# Substitutions in a minibinder against a bacterial NUDIX domain-containing protein

The target was a bacterial NUDIX domain-containing protein.

Target sequence: MSRRDKNKNSPEVVVILPYRGNRVLMQLRDFKSDIVFPGQWGFFGGSIENGEKPKEAAWRELFEEISYKPDTLHKLDTAIIPEIDKIILHSFFCPLTTSVEELVLNEGLDFGLFTLEEIMTKKLFSQKMGRFFPVVPVDHIVITIKKLFNHLKENE

Starting binder sequence: MSLKELFEEYFKKNPKKGKFFHEYYGDFDEVMDIMEKQNGKKSSKEVFEKFLKFFNEAYKEFYKDNQ

This is the structural model for those sequences.
């Protein structure tokens, strides 16, 4: 980038989709005012830090948020998301090989395993909060999950 | 105005949104307590306005699918 201040609106972020069978582990975001989509279900992830490669950020974010160290972490896609300030989104996936009950909730209000069908209802039940909360209303959520499961099917 | 008062005034003027809040975010007092704890020293108006932006996007999306 020739001038960084003009391109400040194209931040790079990572998301991670831990999966088990036909389900993806989702995060219920907390109500901090300085995050996007508070109180809504989305993917684990965050901003890439200075000097970090996208995969390094994905490992770091996944451990920071739920203390999970998968045996493998795979790149799924990179996309520009117009609906969220044209961010550059690097998506990763990994098998979830531990029970959900053994994960540590370090960030967010809850997490849970859901099918694509459940996610497409646009609301998911939080066991910890005892209520439904909306799914982040960005088409890329469903697109990415579809891409993941198509990839897994093709590599059976 | 406190965070609770800002939301109370807003939902008084927008009763369908108040019902949506209760159904999909939970008990008003519980959520307000969580929001106040997590946002600490930030101004109530700033917290209220930022939350409402994303809340209203969720509300709009929910009603888009219920037609």
């Amino acid at each position: 980038m020739s001038r960084r201040d003009k391109n400040k609106n194209s931040p790079e972020v990572v998301v991670i989709l831990p999966y088990r069978g036909n389900r993806v582990l989702m995060q219920l975001r907390d109500f901090k005012s300085d995050i996007v989509f508070p109180g809504q279900w989305g993917f684990f992830g965050g901003s890439i830090e200075n000097g970090e490669k996208p995969k390094e950020a994905a490992w770091r974010e996944l451990f920071e948020e739920i203390s999970y160290k998968p045996d493998t972490l795979h790149k799924l896609d990179t996309a520009i998301i117009p609906e969220i300030d044209k961010i550059i989104l690097h998506s990763f996936f990994c098998p979830l090989t531990t029970s959900v009950e053994e994960l540590v909730l370090n960030e967010g209000l809850d997490f849970g395993l859901f099918t694509l069908e459940e996610i497409m209802t646009k609301k998911l039940f939080s066991q910890k909060m005892g209520r439904f909360f909306p799914v982040v209303p960005v088409d890329h959520i469903v697109i990415t999950i579809k891409k993941l499961f198509n990839h897994l099917k093709e590599n059976e | 105005m406190s965070l609770k008062e800002l939301f109370e005034e807003y939902f008084k003027k927008n009763p369908k949104k108040g019902k949506f809040f209760h159904e999909y975010y939970g008990d008003f007092d519980e959520v307000m307590d969580i929001m106040e704890k997590q946002n600490g020293k930030k101004s109530s108006k700033e917290v209220f306005e930022k939350f409402l932006k994303f809340f209203n996007e969720a509300y709009k999306e929910f009603y888009k699918d219920n037609q």

All structures and binding effects described here were computed, and none was measured.

## Phe54 to Tyr and Ala58 to Leu

Phe54 to Tyr with Ala58 to Leu, both in binder helix 4, gave a far better predicted binder. The starting design had no reliable binding pose. In the mutant, Tyr54 packed against target Val36, Phe37 and Pro38, and Leu58 against target Pro134 and Pro137. Leucine reaches farther than alanine, which plausibly suited these nonpolar rings, although neither substitution was tested alone. This mutant became the template, the best design so far and the basis for further substitutions.

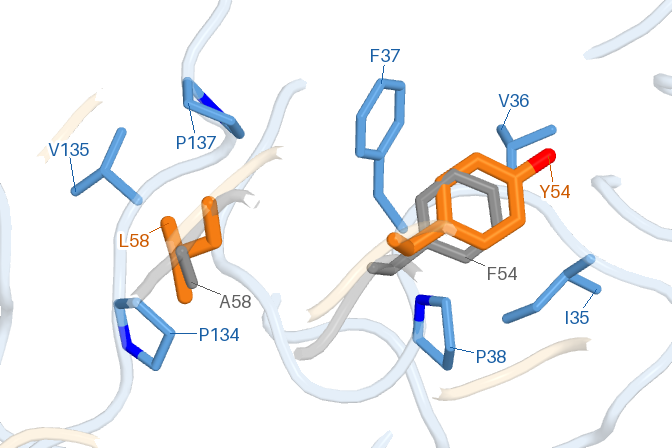
Phe54 to Tyr and Ala58 to Leu near target Val36, Phe37, Pro38, Pro134 and Pro137, with old side chains gray, new ones orange and target residues blue. In every panel, a dashed line is a polar contact in that particular model; the text follows the consensus of the predictions, so the two can differ.

## Lys42 to Tyr and Leu58 to Pro

With Lys42 to Tyr and Leu58 to Pro, predicted recognition of the target deteriorated sharply. Lys42, in a binder loop, had hydrogen-bonded to target Ser33, and Leu58 had covered the target prolines. The mutant had no dependable pose. Proline lacks a backbone amide hydrogen and may have distorted helix 4, but Tyr42 could also have contributed. The template was kept.

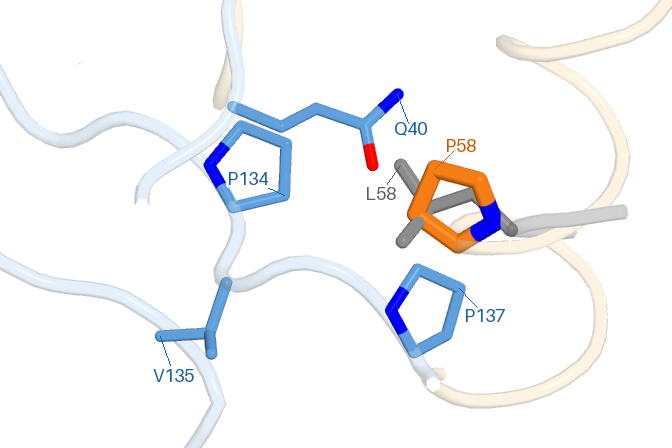
Leu58 to Pro near target Gln40, Pro134, Val135 and Pro137.

## Asp27 to Trp

Binding was modelled for Asp27 to Trp, which hurt it badly. Both side chains at this binder loop position only grazed target Arg131, so the contacts did not explain the loss. The loop may have accommodated a small polar residue more readily than a bulky ring. The substitution was dropped.

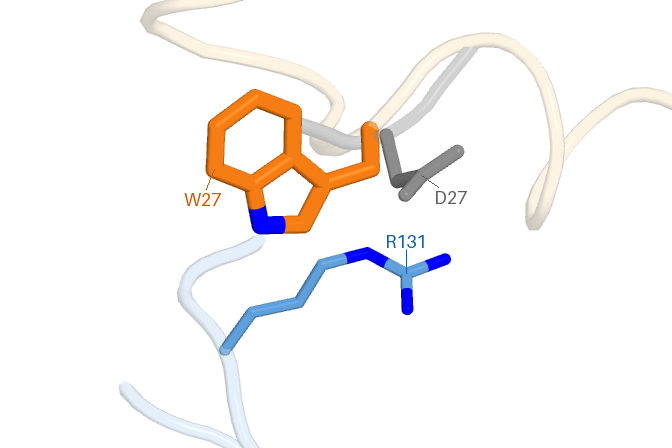
Asp27 to Trp near target Arg131.

## Tyr24 to Phe and Met35 to Trp

The predicted interaction between the target and the Tyr24 to Phe, Met35 to Trp mutant suffered greatly. Tyr24 in binder helix 2 had rested against target Lys123 and Pro134, and Met35 in helix 3 against target Phe31. No credible pose remained. Rigid tryptophan may have fitted less well than flexible methionine, but its effect could not be separated from the loss of the tyrosine hydroxyl. Neither was retained.

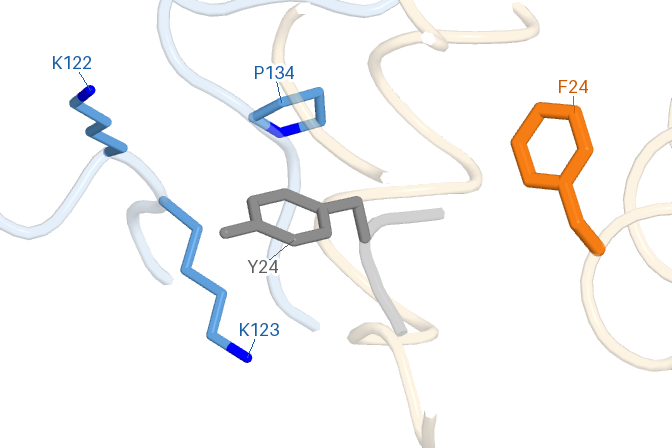
Tyr24 to Phe, laid onto the template's pose, near target Lys122, Lys123 and Pro134.

## Glu23 to Ser

The Glu23 to Ser mutant's predicted engagement with the target remained about steady. Glu23 in binder helix 2 had formed a salt bridge with target Lys123, whereas Ser23 hydrogen-bonded to that lysine through its backbone. The charge pair therefore seemed dispensable, as solvent-exposed salt bridges often are. The template kept Glu23.

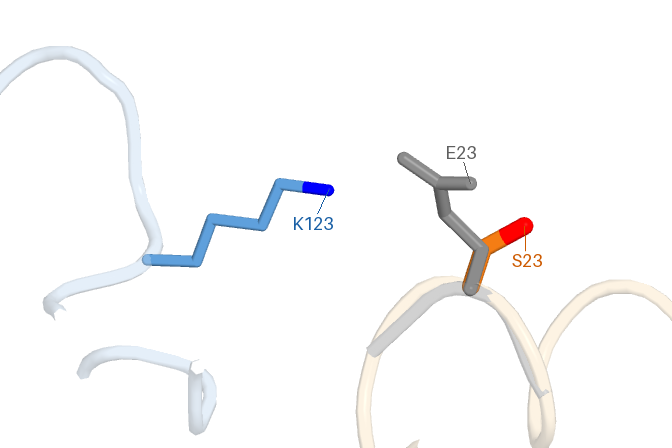
Glu23 to Ser near target Lys123.

## Tyr54 to His and Leu58 to Ala

Tyr54 to His with Leu58 to Ala produced a far worse predicted binder. The packing on target Val36, Phe37, Pro38, Pro134 and Pro137 gave way to an uncertain pose. Histidine is smaller and more polar than tyrosine, and alanine is much shorter than leucine, so the pair probably offered too little nonpolar surface. Both were discarded.

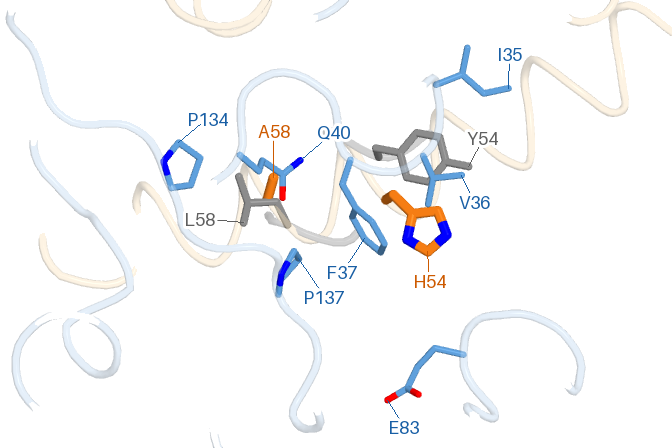
Tyr54 to His and Leu58 to Ala near target Val36, Phe37, Pro134 and Pro137.

## Tyr54 to Met and Glu57 to Ile

When Tyr54 to Met and Glu57 to Ile were made, computed recognition declined. Met54 still met target Val36 and Pro38 but lost target Phe37. Ile57, a turn farther along binder helix 4, packed on that phenylalanine, which Glu57 had only brushed. Dividing the patch between aliphatic side chains apparently did not replace the tyrosine ring. The template stood.

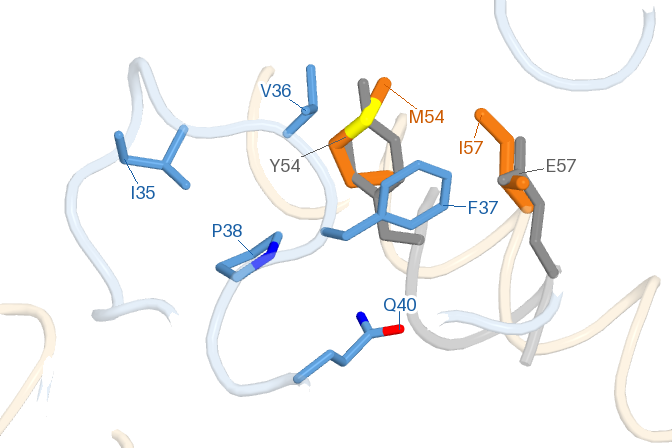
Tyr54 to Met and Glu57 to Ile near target Val36, Phe37 and Pro38.

## Tyr24 to Phe and Phe51 to Trp

Tyr24 to Phe was evaluated with Phe51 to Trp, and the pair hurt predicted binding. Phe24 still lay against target Lys123 and Pro134, and Trp51 in binder helix 4 kept the contacts with target Phe31 and Pro38. However, binder Tyr25 lost its hydrogen bonds to target Gln40 and the backbone of target Pro38. The interface may have shifted, but the cause of the decline was unclear. Neither substitution was kept.

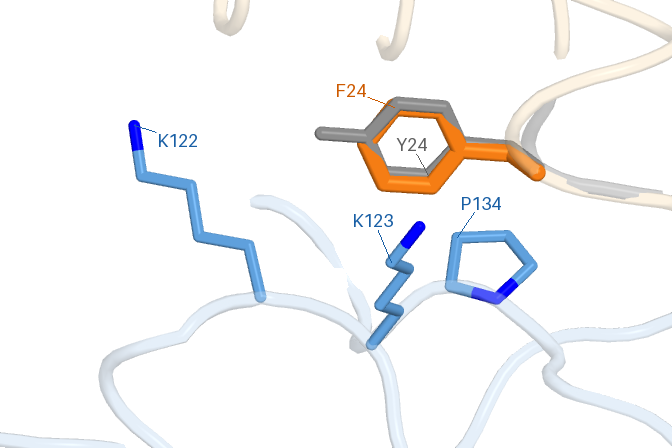
Tyr24 to Phe near target Lys122, Lys123 and Pro134.

## Ile34 to Leu and Tyr54 to Gly

The modelled interaction suffered in the Ile34 to Leu, Tyr54 to Gly mutant. Leu34 in binder helix 3 kept its predecessor's contact with target Phe31 and also reached target Met129. Gly54 made no lasting contact with the target. Glycine both removes the ring and tends to destabilize helices, making it the likelier cause. The template was unchanged.

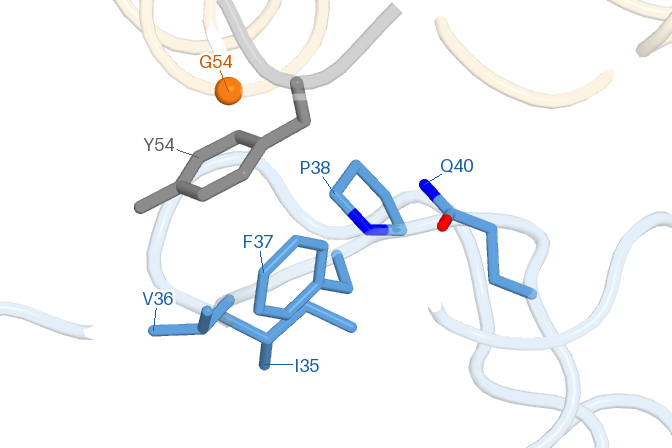
Tyr54 to Gly near target Val36, Phe37 and Pro38.

## Tyr24 to Gln

The Tyr24 to Gln mutant's predicted engagement with the target intensified. Gln24 still packed on target Pro134 but left target Lys123, which gained a hydrogen bond from the backbone of binder Glu23. A slimmer side chain may have let helix 2 settle differently. Binder Tyr25 again lost its bonds to target Pro38 and Gln40, suggesting that they were not essential. This mutant became the template.

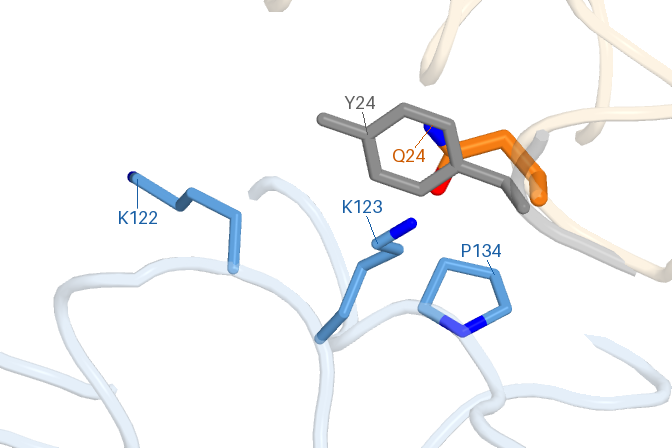
Tyr24 to Gln near target Lys122, Lys123 and Pro134.

## Lys42 to Pro and Asp65 to Pro

Lys42 to Pro with Asp65 to Pro, both in binder loops, made a worse predicted binder. The hydrogen bond from position 42 to target Ser33 was lost, as was the salt bridge from position 65 to target Lys122. Proline's side chain can supply neither. A new hydrogen bond from binder Lys50 to the backbone of target Ser33 apparently did not compensate, and the mutant was set aside.

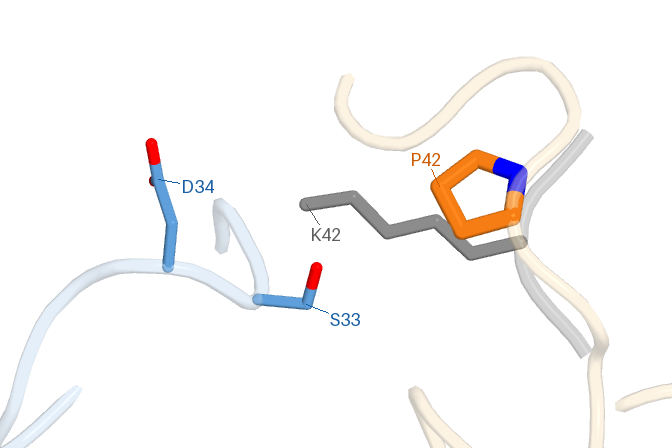
Lys42 to Pro near target Ser33 and Asp34.

## Tyr54 to Leu and Asn56 to Leu

On making Tyr54 to Leu and Asn56 to Leu in binder helix 4, predicted recognition fell steeply, and no reliable pose was found. Tyr54 had covered target Val36, Phe37 and Pro38, while Asn56 had made no persistent contact. Lost packing alone seemed an incomplete explanation, since the Gly54 mutant had retained a pose, so Leu56 may have contributed. Both were rejected.

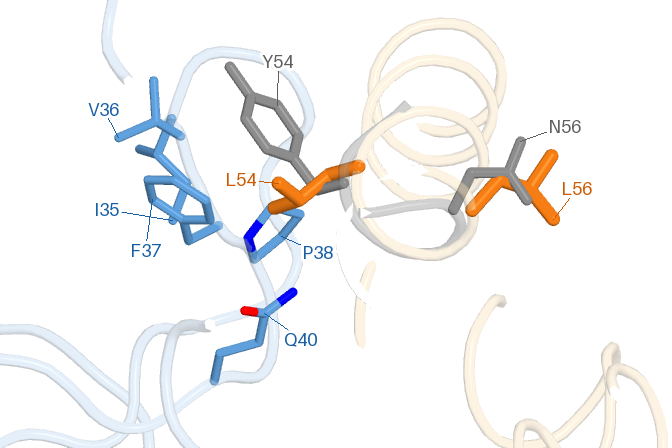
Tyr54 to Leu and Asn56 to Leu, laid onto the template's pose, near target Val36, Phe37 and Pro38.

## Val31 to Ile and Ile34 to Leu

Binding was computed for Val31 to Ile with Ile34 to Leu, which together helped it. Both positions in binder helix 3 continued to pack on target Phe31, and Leu34 also reached target Leu109. Binder Gln38 lost a hydrogen bond to the backbone of target Lys32. A better nonpolar fit around the phenylalanine plausibly outweighed that loss, and both substitutions entered the template.

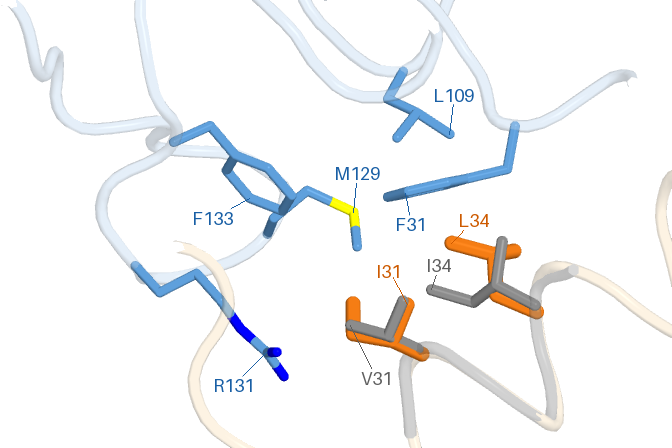
Val31 to Ile and Ile34 to Leu near target Phe31, Leu109, Met129 and Phe133.

## Phe28 to Leu and Glu57 to Ile

The predicted interaction benefited in the Phe28 to Leu, Glu57 to Ile mutant. Position 28 in binder helix 3 made no sustained target contact with either side chain. Glu57 had skimmed target Pro137, whereas Ile57 packed on target Phe37, this time with Tyr54 still present.

Elsewhere, binder Glu61 was no longer close to the like-charged target Asp139, while binder Leu34 and Val47 lost their packing on target Leu109 and Ser33, respectively. Added nonpolar contact and reduced repulsion could explain the gain, though Leu28 might have acted through the binder's fold. Both substitutions were carried forward.

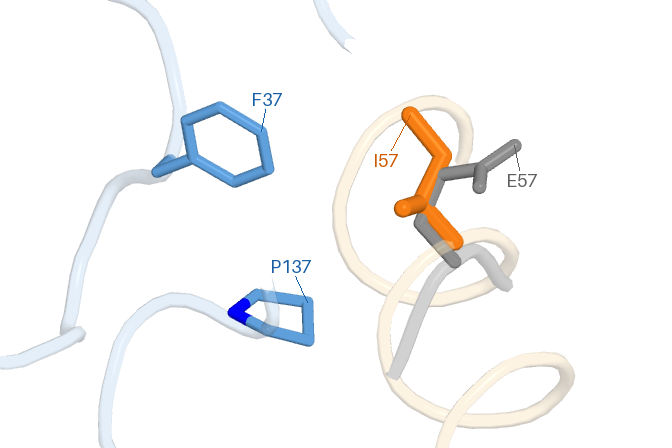
Glu57 to Ile near target Phe37 and Pro137.

## Ile31 to Val

The Ile31 to Val mutant's modelled engagement stayed essentially level. Either side chain packed on target Phe31, so isoleucine's extra carbon seemed to matter little. This hinted that Leu34 had supplied more of the earlier gain in helix 3, although the template had since changed. Ile31 was retained.

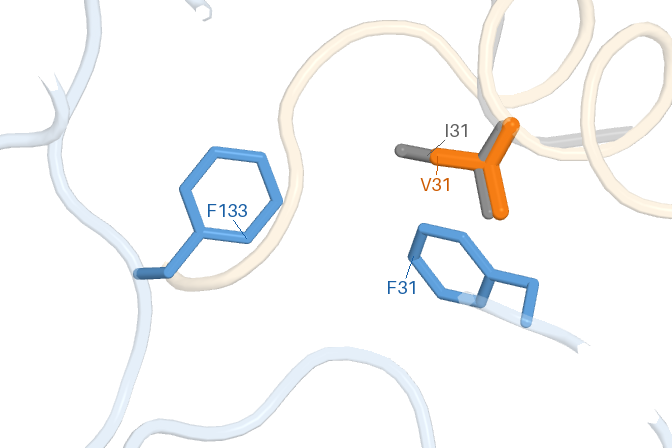
Ile31 to Val near target Phe31 and Phe133.

## Met35 to Phe and Gln38 to Tyr

Met35 to Phe with Gln38 to Tyr brought no clear change in predicted binding. In binder helix 3, Phe35 preserved the contact with target Phe31. Tyr38 spread across target Asp30, Phe31, Lys32 and Leu109, but lost the glutamine's hydrogen bond to the backbone of target Phe31. Binder Leu34, Val47 and Phe51 also gained packing. Broader contact may merely have offset the lost bond, and the template was kept.

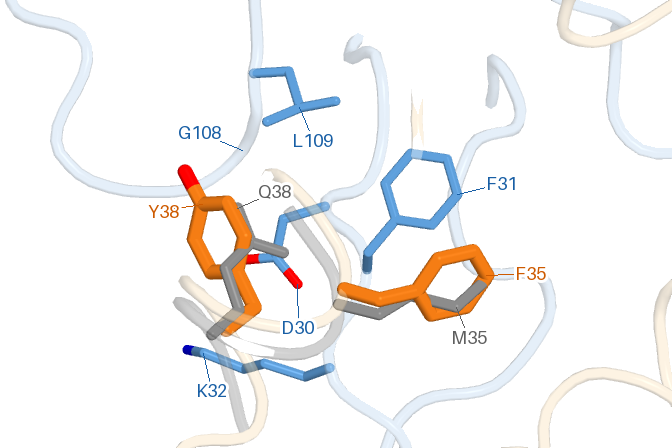
Met35 to Phe and Gln38 to Tyr near target Asp30, Phe31, Lys32 and Leu109.

## Val47 to Phe

With Val47 to Phe in binder helix 4, predicted recognition deteriorated. Valine had scarcely reached target Ser33, while phenylalanine packed on both Ser33 and Phe31. Binder Leu34 gained contact with target Leu109, and binder Lys50 with target Asp34. However, binder Lys42 lost its salt bridge to that aspartate, and binder Tyr25 its hydrogen bond to the backbone of target Gly39. The ring seemed to add packing at the expense of polar pairings, and it was not adopted.

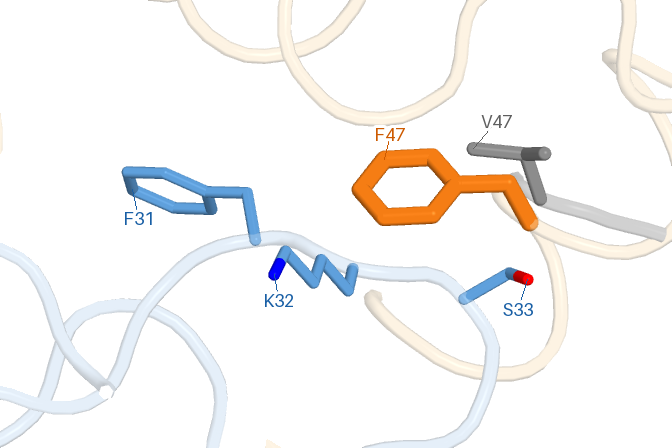
Val47 to Phe near target Phe31, Lys32 and Ser33.

## Asp27 to Glu and Lys50 to Gln

Asp27 to Glu and Lys50 to Gln were evaluated together and neither helped nor hurt predicted binding appreciably. Glu27 just reached target Arg131, with which Asp27 had no stable contact in this template. Gln50 in binder helix 4 kept the lysine's packing on target Ser33 and added a hydrogen bond to the backbone of target Ile35. That bond may have only replaced one to water. The template remained.

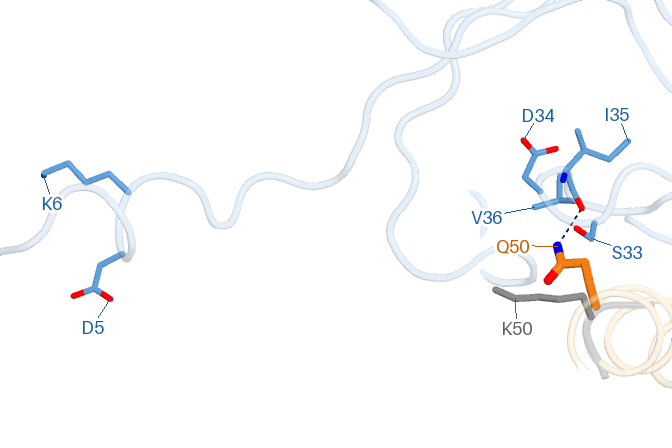
Lys50 to Gln near target Ser33, Asp34, Ile35 and Val36.

## The final design

The best design was the template formed by Phe28 to Leu and Glu57 to Ile, which also carried Gln24, Ile31, Leu34, Tyr54 and Leu58. It had a confidently modelled interface and was predicted to bind far better than the starting design.

Final binder sequence: MSLKELFEEYFKKNPKKGKFFHEQYGDLDEIMDLMEKQNGKKSSKEVFEKFLKYFNILYKEFYKDNQ

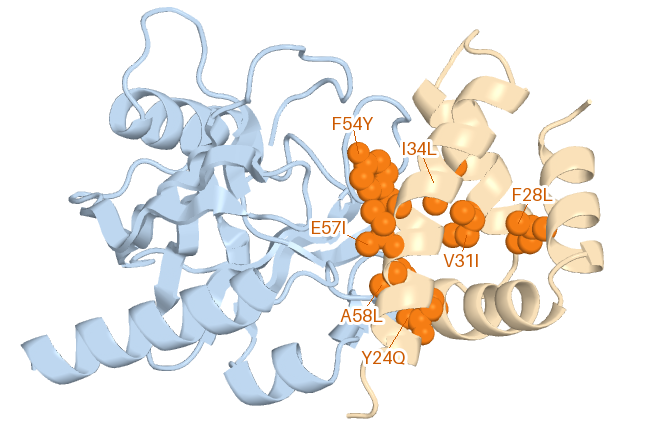
The final complex, with the target pale blue, the binder pale orange and side chains that differ from the start shown as orange spheres.

## What the predictions favored

The predictions favored nonpolar coverage of two target regions. Target Val36, Phe37, Pro38, Pro134 and Pro137 were met by binder helix 4, best with aromatic Tyr54 and aliphatic Ile57 and Leu58. Every mutant that replaced Tyr54 or Leu58 fared worse, although each carried a second substitution. Target Phe31 was surrounded by binder Tyr25, Ile31, Leu34, Met35, Gln38 and Phe51, with valine serving about equally at position 31.

Polar side chains suited the margins. Glutamine was preferred to tyrosine at binder position 24. Binder Tyr25, Gln38 and Asn39 hydrogen-bonded to the target backbone, binder Lys42 paired with target Ser33 and Asp34, and binder Asp65 with target Lys122.

The predictions disfavored tryptophan at binder position 27 and phenylalanine at 47. With less certainty, because the substitutions came in pairs, they also disfavored tryptophan at 35 or 51 and proline at 42, 58 or 65. Added bulk offered no dependable predicted gain, and appeared most useful where it covered nonpolar target surface without displacing neighboring interactions.